# Tuning a helical minibinder against a Vibrio Hpt domain

A phenylalanine on one helix of the target, just beyond a polar run of serine, arginine and glutamine, gave this site its most distinctive feature. The surrounding surface mixed leucines and other aromatic rings with charged side chains. The target was an Hpt domain-containing protein from Vibrio, and the sequence used may represent only one domain of it.

Target sequence: MKKPNEDTCVIDYNEVLKRFDDDEHLTLNIIELFFNLTPSEIEEYRSGIKQKNIDKIKNHAHKIKSRLQFLGCFKAAQTFESIEYAAEDGVINWSQISLSMEQLEQLISSAELILKLRLTNE

The binder was a 68-residue miniprotein with two helices.

Starting sequence: QTPIEKKSDRVKKLKERARGYIERRRRRIKVLKELIKSGLYSEEQVREMREDIRDVKEQIKGGKDFLA

Structure prediction before any mutation:
Amino acid sequence: MKKPNEDTCVIDYNEVLKRFDDDEHLTLNIIELFFNLTPSEIEEYRSGIKQKNIDKIKNHAHKIKSRLQFLGCFKAAQTFESIEYAAEDGVINWSQISLSMEQLEQLISSAELILKLRLTNE
Amino acid sequence: QTPIEKKSDRVKKLKERARGYIERRRRRIKVLKELIKSGLYSEEQVREMREDIRDVKEQIKGGKDFLA
Repeated sequence: MKKPNEDTCVIDYNEVLKRFDDDEHLTLNIIELFFNLTPSEIEEYRSGIKQKNIDKIKNHAHKIKSRLQFLGCFKAAQTFESIEYAAEDGVINWSQISLSMEQLEQLISSAELILKLRLTNE
Repeated sequence: QTPIEKKSDRVKKLKERARGYIERRRRRIKVLKELIKSGLYSEEQVREMREDIRDVKEQIKGGKDFLA
């Protein structure tokens, strides 16, 4: 059983709502945009990892970091920042990459759940 | 309209709304800078406004990168 909340990386809906001035319509739009656009970015990131392509890892880690910072998902953003900085020095940080893949799965799943519960038929 | 065209139209609409929010955050920075310039606020209030400006600038940067 996973430990609650210590290792889980999810979109905290109430914190994102607060970040966007309690504008629920905007908040859900941003989460929907994240859910629609980020899987293809993750696919490119994963491809870079498989190829051990440092420039591709750096580029896509940066883009994912930026989205997480915009949403206020700062813990996960720090993981991608670490990967980006290592790649800038020519180093693949495998332990942080492994963590990042777990985080991405959790983030996408929570975005999907939020949208399902808050946008039932859009 | 095909499912792909519906998704593309939806994403375009969502991006436009997000860009509108970013523009409103830019206007907030302008307002805060004018309030600081006015000289009407305490040192503590000015410090809070400068922190707000920094936070809003960071949010704008993240949003622009996301929508690029």

All structures were computer models, and every effect on binding was predicted by evaluating them rather than measured. Each variant was made from the working design, meaning the best sequence up to that point. The first working design was the starting sequence, which could not be placed on the target with confidence.

## 1. L67H

The binder mutation L67H was predicted to weaken binding, and the starting sequence remained the working design. It replaced a hydrophobic leucine near the end of helix 2 with a more polar histidine. Neither version had a reliable position on the target, so no contacts could explain the difference.

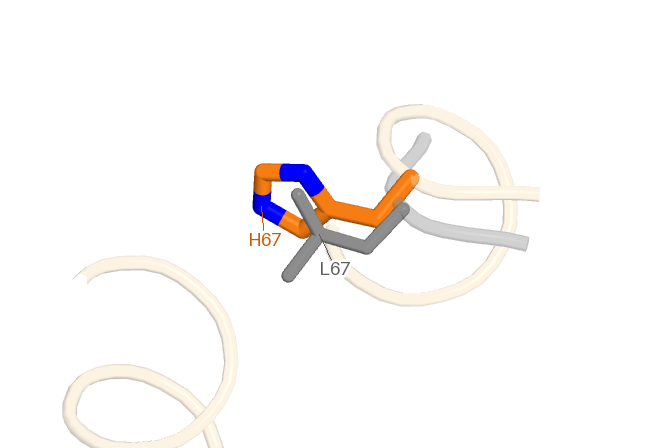
Close-up of L67H with the old binder laid onto the new pose, the old side chain gray and the new one orange; target residues, blue in these close-ups, were too distant to draw. The close-ups each come from a single predicted structure, whose polar contacts are dashed; some don't hold up in repeat predictions, and the text doesn't count them.

## 2. Q59N

With Q59N, predicted affinity increased, and the variant became the working design. Shortening this helix 2 side chain by one methylene preserved its amide. The binder now took up a defined position, with N59 grazing the target's R19 and F70, although such light contact did little to explain the gain.

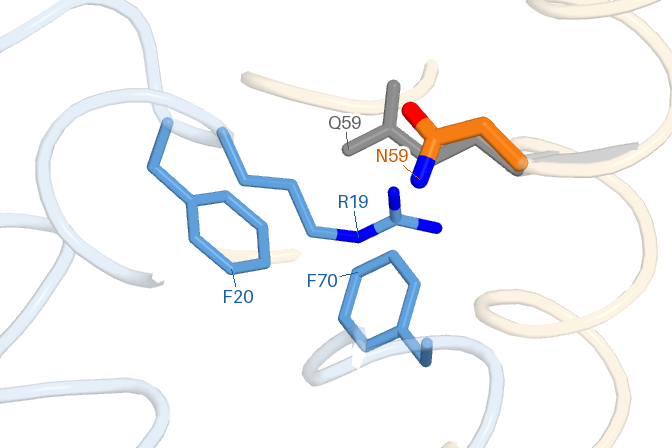
Close-up of Q59N with target residues R19, F20 and F70.

## 3. R10H, K15E and R17T

Together, R10H, K15E and R17T were expected to reduce affinity, and they were not kept. All three lay in helix 1. In the working design, R10 formed a salt bridge with target E32, K15 rested against target L33, and R17 lay against target H25 and hydrogen-bonded to it.

The variant could no longer be placed reliably. Histidine and threonine lack arginine's reach and dependable positive charge, so losing those polar links was a plausible cause, but no single mutation could be blamed.

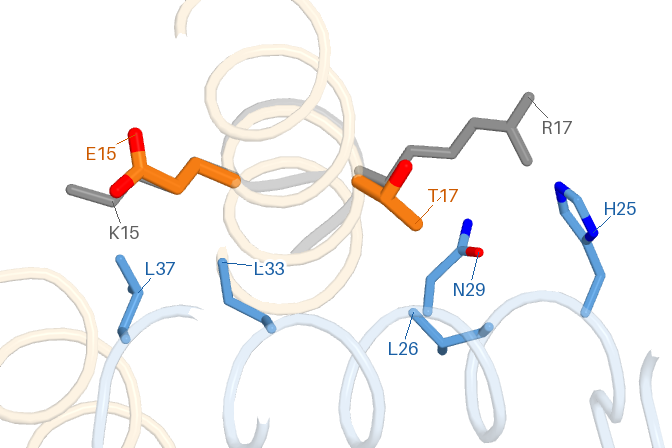
Close-up of R17T and K15E with target residues H25, L26, N29, L33 and L37.

## 4. G62H

Computed binding went up with G62H, which was carried forward. The glycine in helix 2 had only brushed the target's S66 and F70. Histidine formed a hydrogen bond to target Q69 and packed against both Q69 and F70. Its ring probably suited this spot because it offered polar nitrogens to the amide and a flat surface to the aromatic neighbour.

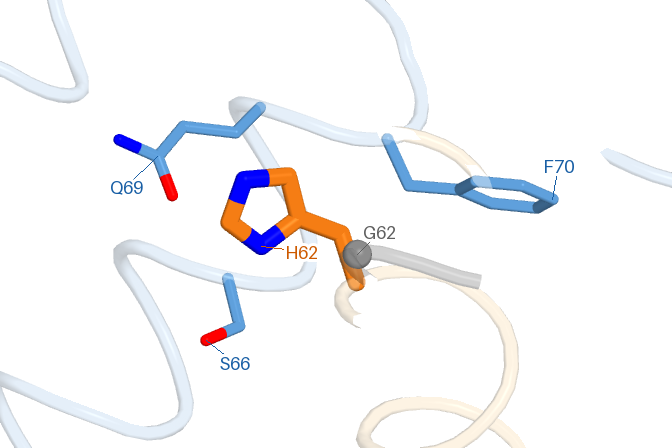
Close-up of G62H with target residues S66, Q69 and F70.

## 5. K15E

On its own, K15E lowered predicted affinity and was set aside. Glutamate lay against target L33 as lysine had, despite the reversed charge. On the other helix, binder F66 lost its contact with target L37. That hinted at a small shift in how the binder sat, but the contacts at position 15 did not explain the result.

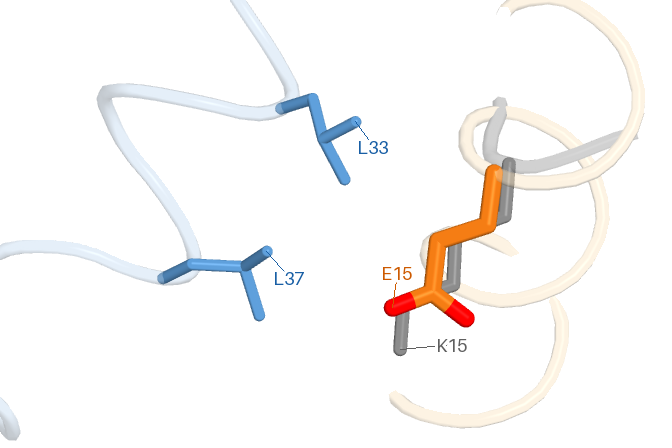
Close-up of K15E with target residues L33 and L37.

## 6. V11T

V11T was predicted to weaken binding, so the working design kept its valine. This helix 1 residue had touched the target's N36 and L37, whereas threonine retained only L37. The two side chains have nearly the same shape, but threonine carries a hydroxyl in place of a methyl group, which was probably less welcome beside a leucine.

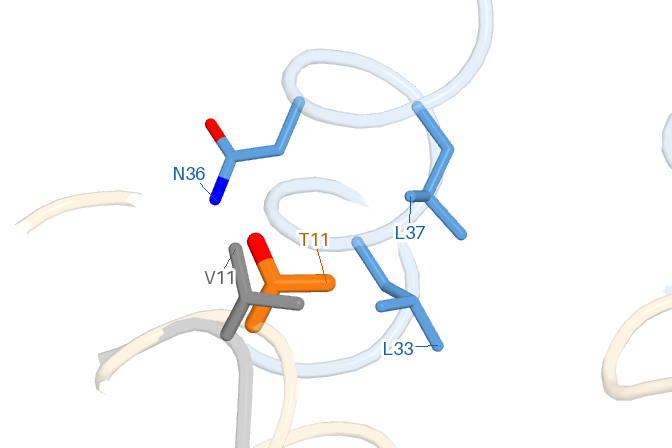
Close-up of V11T with target residues L33, N36 and L37.

## 7. Y21F and L32D

The pair Y21F and L32D was expected to enhance affinity, and both helix 1 mutations entered the working design. Y21 had nestled among the target's F20, L26 and F70 while hydrogen-bonding to the backbone of target R19. Phenylalanine kept the hydrophobic contacts and gave up the hydrogen bond. Binder position 32 made no lasting contact as either leucine or aspartate.

Nearby, binder R25 now bonded to the R19 backbone, binder R24 gained a salt bridge with target D21, and binder N59 settled against F70. Removing the tyrosine hydroxyl may have freed that backbone site for arginine, although neither mutation was tested alone.

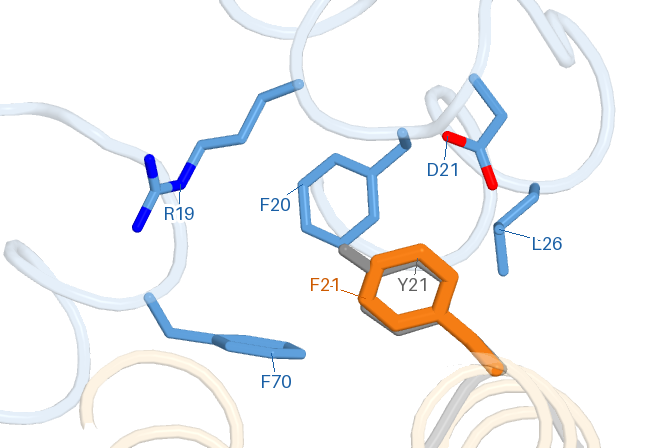
Close-up of Y21F with target residues R19, F20, D21, L26 and F70.

## 8. S42G

S42G left computed binding essentially unchanged and was not adopted. The position lay in the loop between the binder's helices, and neither serine nor glycine engaged the target consistently. Any flexibility added by glycine seemed to matter little there.

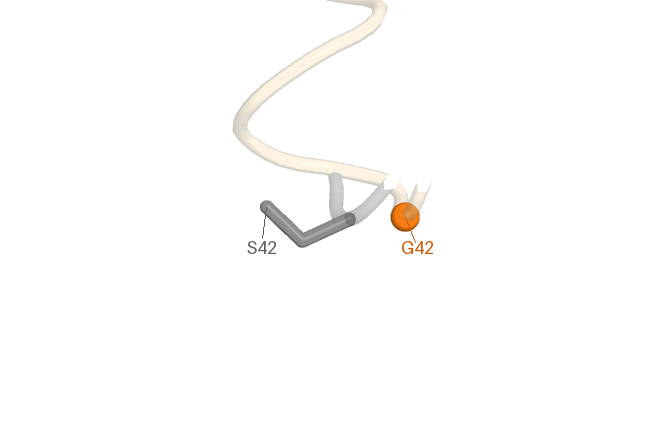
Close-up of S42G, with no target residue near enough to draw.

## 9. L14W and H62L

Predicted affinity decreased sharply with L14W and H62L, and both were discarded. L14, in helix 1, had fitted against the target's N29, E32 and L33, while binder H62 had held its hydrogen bond to Q69 and its packing with Q69 and F70.

No dependable binding position emerged for the variant. Tryptophan may have been too bulky for the leucine's space, and a leucine side chain at 62 could not supply the hydrogen bond. Either change, or both, could have been responsible.

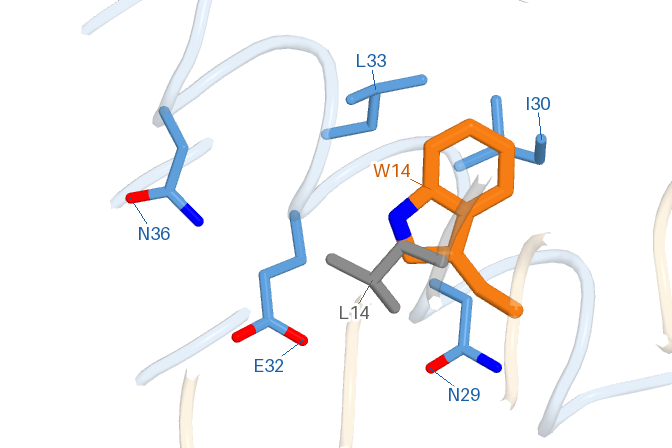
Close-up of L14W with target residues N29, I30, E32, L33 and N36.

## 10. R25N

R25N was predicted to weaken binding greatly, and arginine stayed. From helix 1, R25 had made both a hydrogen bond to the backbone of target R19 and a salt bridge with target D21. Asparagine made no persistent contact, and binder F66 also slipped away from target L37. Because this mutation came alone, it gave good evidence that the position mattered, probably through arginine's length and charged tip.

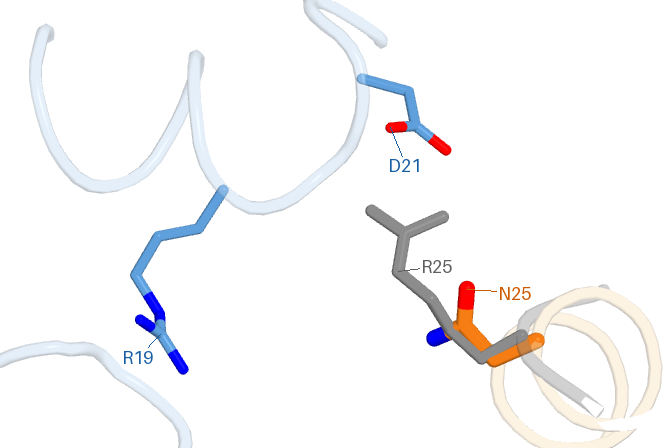
Close-up of R25N with target residues R19 and D21.

## 11. L14I and F66Y

Computed binding went down with L14I and F66Y, leaving the working design as it was. Isoleucine at 14 met the same target residues as leucine: N29, E32 and L33. F66, in helix 2, had sat against the target's L33, F34, L37, R67 and F70. Tyrosine added hydrogen bonds to the backbone of L33 and F34 but lost the packing with F34 and L37.

The new bonds may not have repaid the cost of placing a hydroxyl in a largely hydrophobic patch. Isoleucine's different branching could also have contributed.

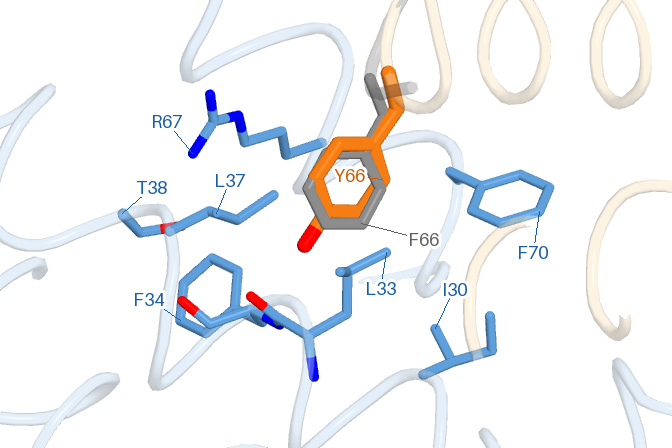
Close-up of F66Y with target residues including L33, F34, L37, R67 and F70.

## 12. K7L, K15E and L35N

The combination of K7L, K15E and L35N was predicted to strengthen binding, and all three helix 1 mutations were carried forward. K7 had made no regular contact, while leucine lightly touched target N36. Position 15 stayed against target L33, and position 35 had no stable partner before or after. Binder N59 lost its packing with target F70, as did binder F66 with target L37.

These contacts did not account for the gain. Since K15E alone had reduced predicted affinity in variant 5, its companions may have outweighed it, or the intervening mutations may have altered its effect.

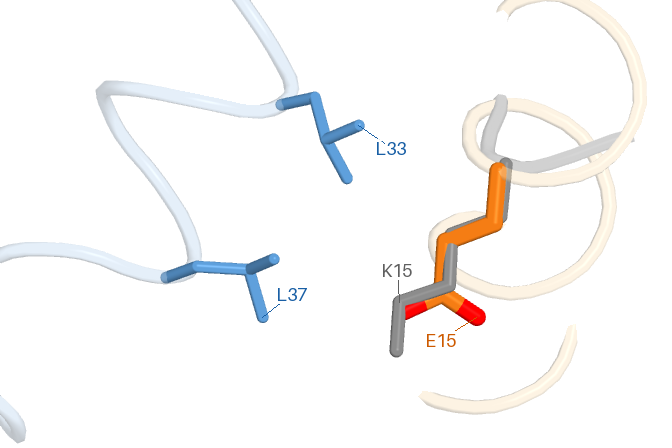
Close-up of K15E with target residues L33 and L37.

## 13. R25K, D52R and E58D

R25K, D52R and E58D were together expected to reduce affinity and were dropped. Lysine at 25 preserved the salt bridge with target D21 but not the hydrogen bond to the R19 backbone. Positions 52 and 58, in helix 2, had no sustained target contact in either form, and binder V11 picked up contact with target L37.

Read alongside R25N, this suggested that positive charge supplied only part of what arginine offered, though the helix 2 mutations might have shared responsibility.

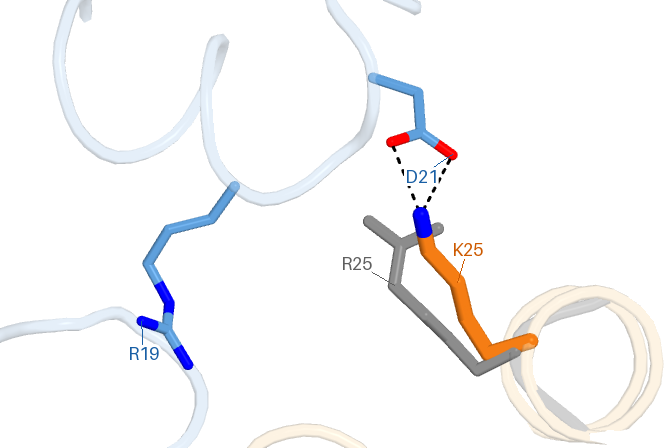
Close-up of R25K with target residues R19 and D21.

## 14. H62G

The reversion H62G sent computed binding down steeply, so histidine was retained. Glycine lost the hydrogen bond to target Q69 and the packing with Q69 and F70, merely skimming S66 and F70. Binder R17 also lost a hydrogen bond to target N29, while binder V11 gained contact with L37. The result mirrored variant 4 and supported the value of histidine in a second sequence background.

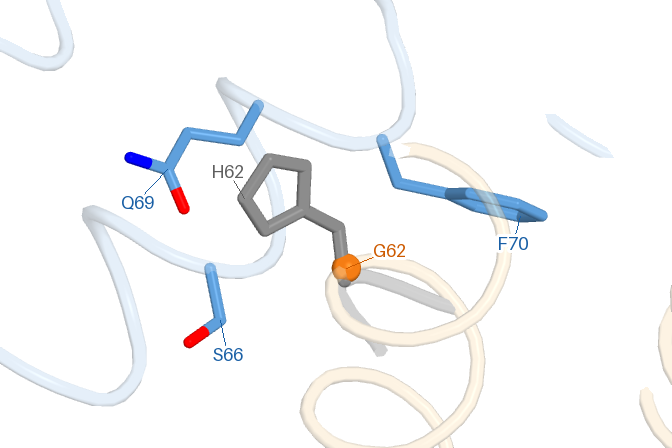
Close-up of H62G with target residues S66, Q69 and F70.

## 15. G63P

G63P caused a large decrease in predicted affinity and was rejected. The glycine had made only glancing contact with target F70, yet with proline the binder had no convincing placement. Proline lacks the backbone amide hydrogen that a helix uses, so it probably distorted helix 2 between the interface residues H62 and F66.

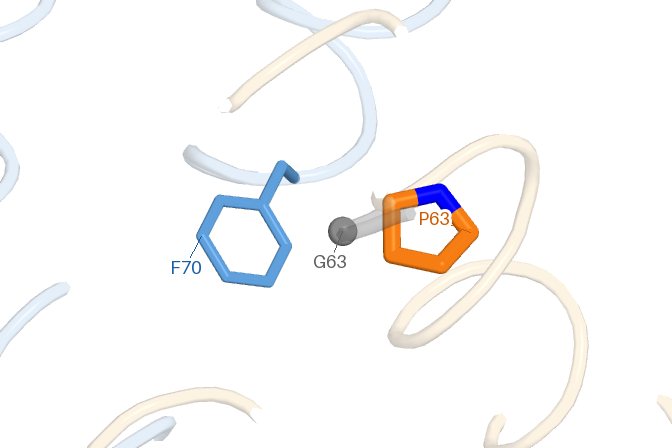
Close-up of G63P with target residue F70.

## 16. K13E and Y41F

K13E with Y41F was expected to reduce affinity substantially, and neither was kept. Position 13 in helix 1 and position 41 in the loop lacked consistent target contacts before and after. Elsewhere, binder L7 came to rest on target N36, and binder R17 lost its hydrogen bond to target N29.

A glutamate one helical turn from R17 might have drawn that arginine away from the target. This remained a conjecture, since the mutations came together and the contacts did not clearly explain so large an effect.

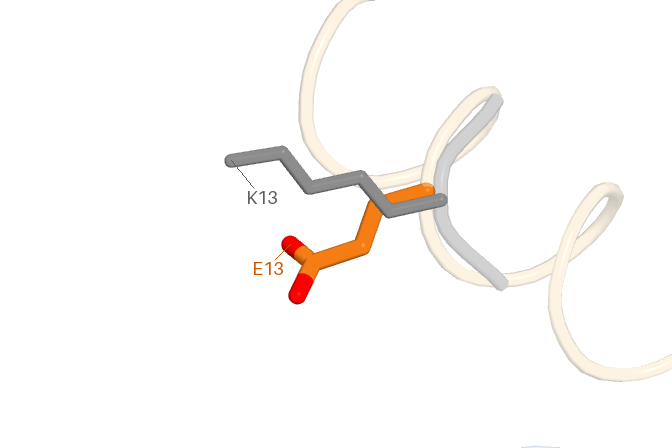
Close-up of K13E, with no target residue near enough to draw.

## The final design and what the target favored

The best design overall was variant 12, which carried K7L, K15E, Y21F, L32D, L35N, Q59N and G62H. It was predicted to bind far more strongly than the starting sequence, and its interface was modelled with confidence.

Final sequence: QTPIEKLSDRVKKLEERARGFIERRRRRIKVDKENIKSGLYSEEQVREMREDIRDVKENIKHGKDFLA

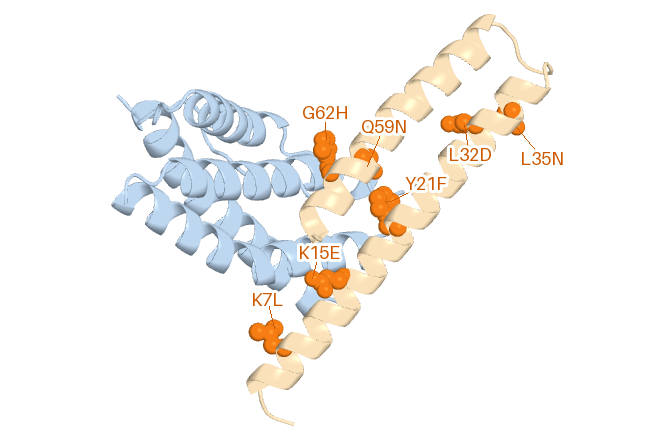
The whole final complex, with the target pale blue, the binder pale orange and the side chains that differ from the start shown as orange spheres.

The predictions favored a hydrophobic centre built around the target's distinctive phenylalanine, F70. Binder F21 met it along with F20 and L26, and binder F66 met it along with L33, F34 and R67. Designs with phenylalanine fared better than those with tyrosine at both positions, and leucine was preferred at binder position 14, although all these comparisons involved accompanying mutations.

Around that centre, the predictions favored polar side chains with the reach and shape to meet specific partners. The clearest cases were histidine at binder position 62, against target Q69 and F70, and arginine at 25, linking target D21 and the R19 backbone. Binder arginines 10, 17 and 24 added links to target E32, to H25 and N29, and to D21, respectively. Binder E15 touched target L33, but showed no benefit of its own.

The changes to avoid, by these predictions, were shortening the interface arginines, removing the histidine at 62, placing proline at 63, and putting hydroxyl groups against the hydrophobic surface, as at position 11. Extra bulk at 14 and an acidic residue at 13 were also suspect, though neither was tested alone.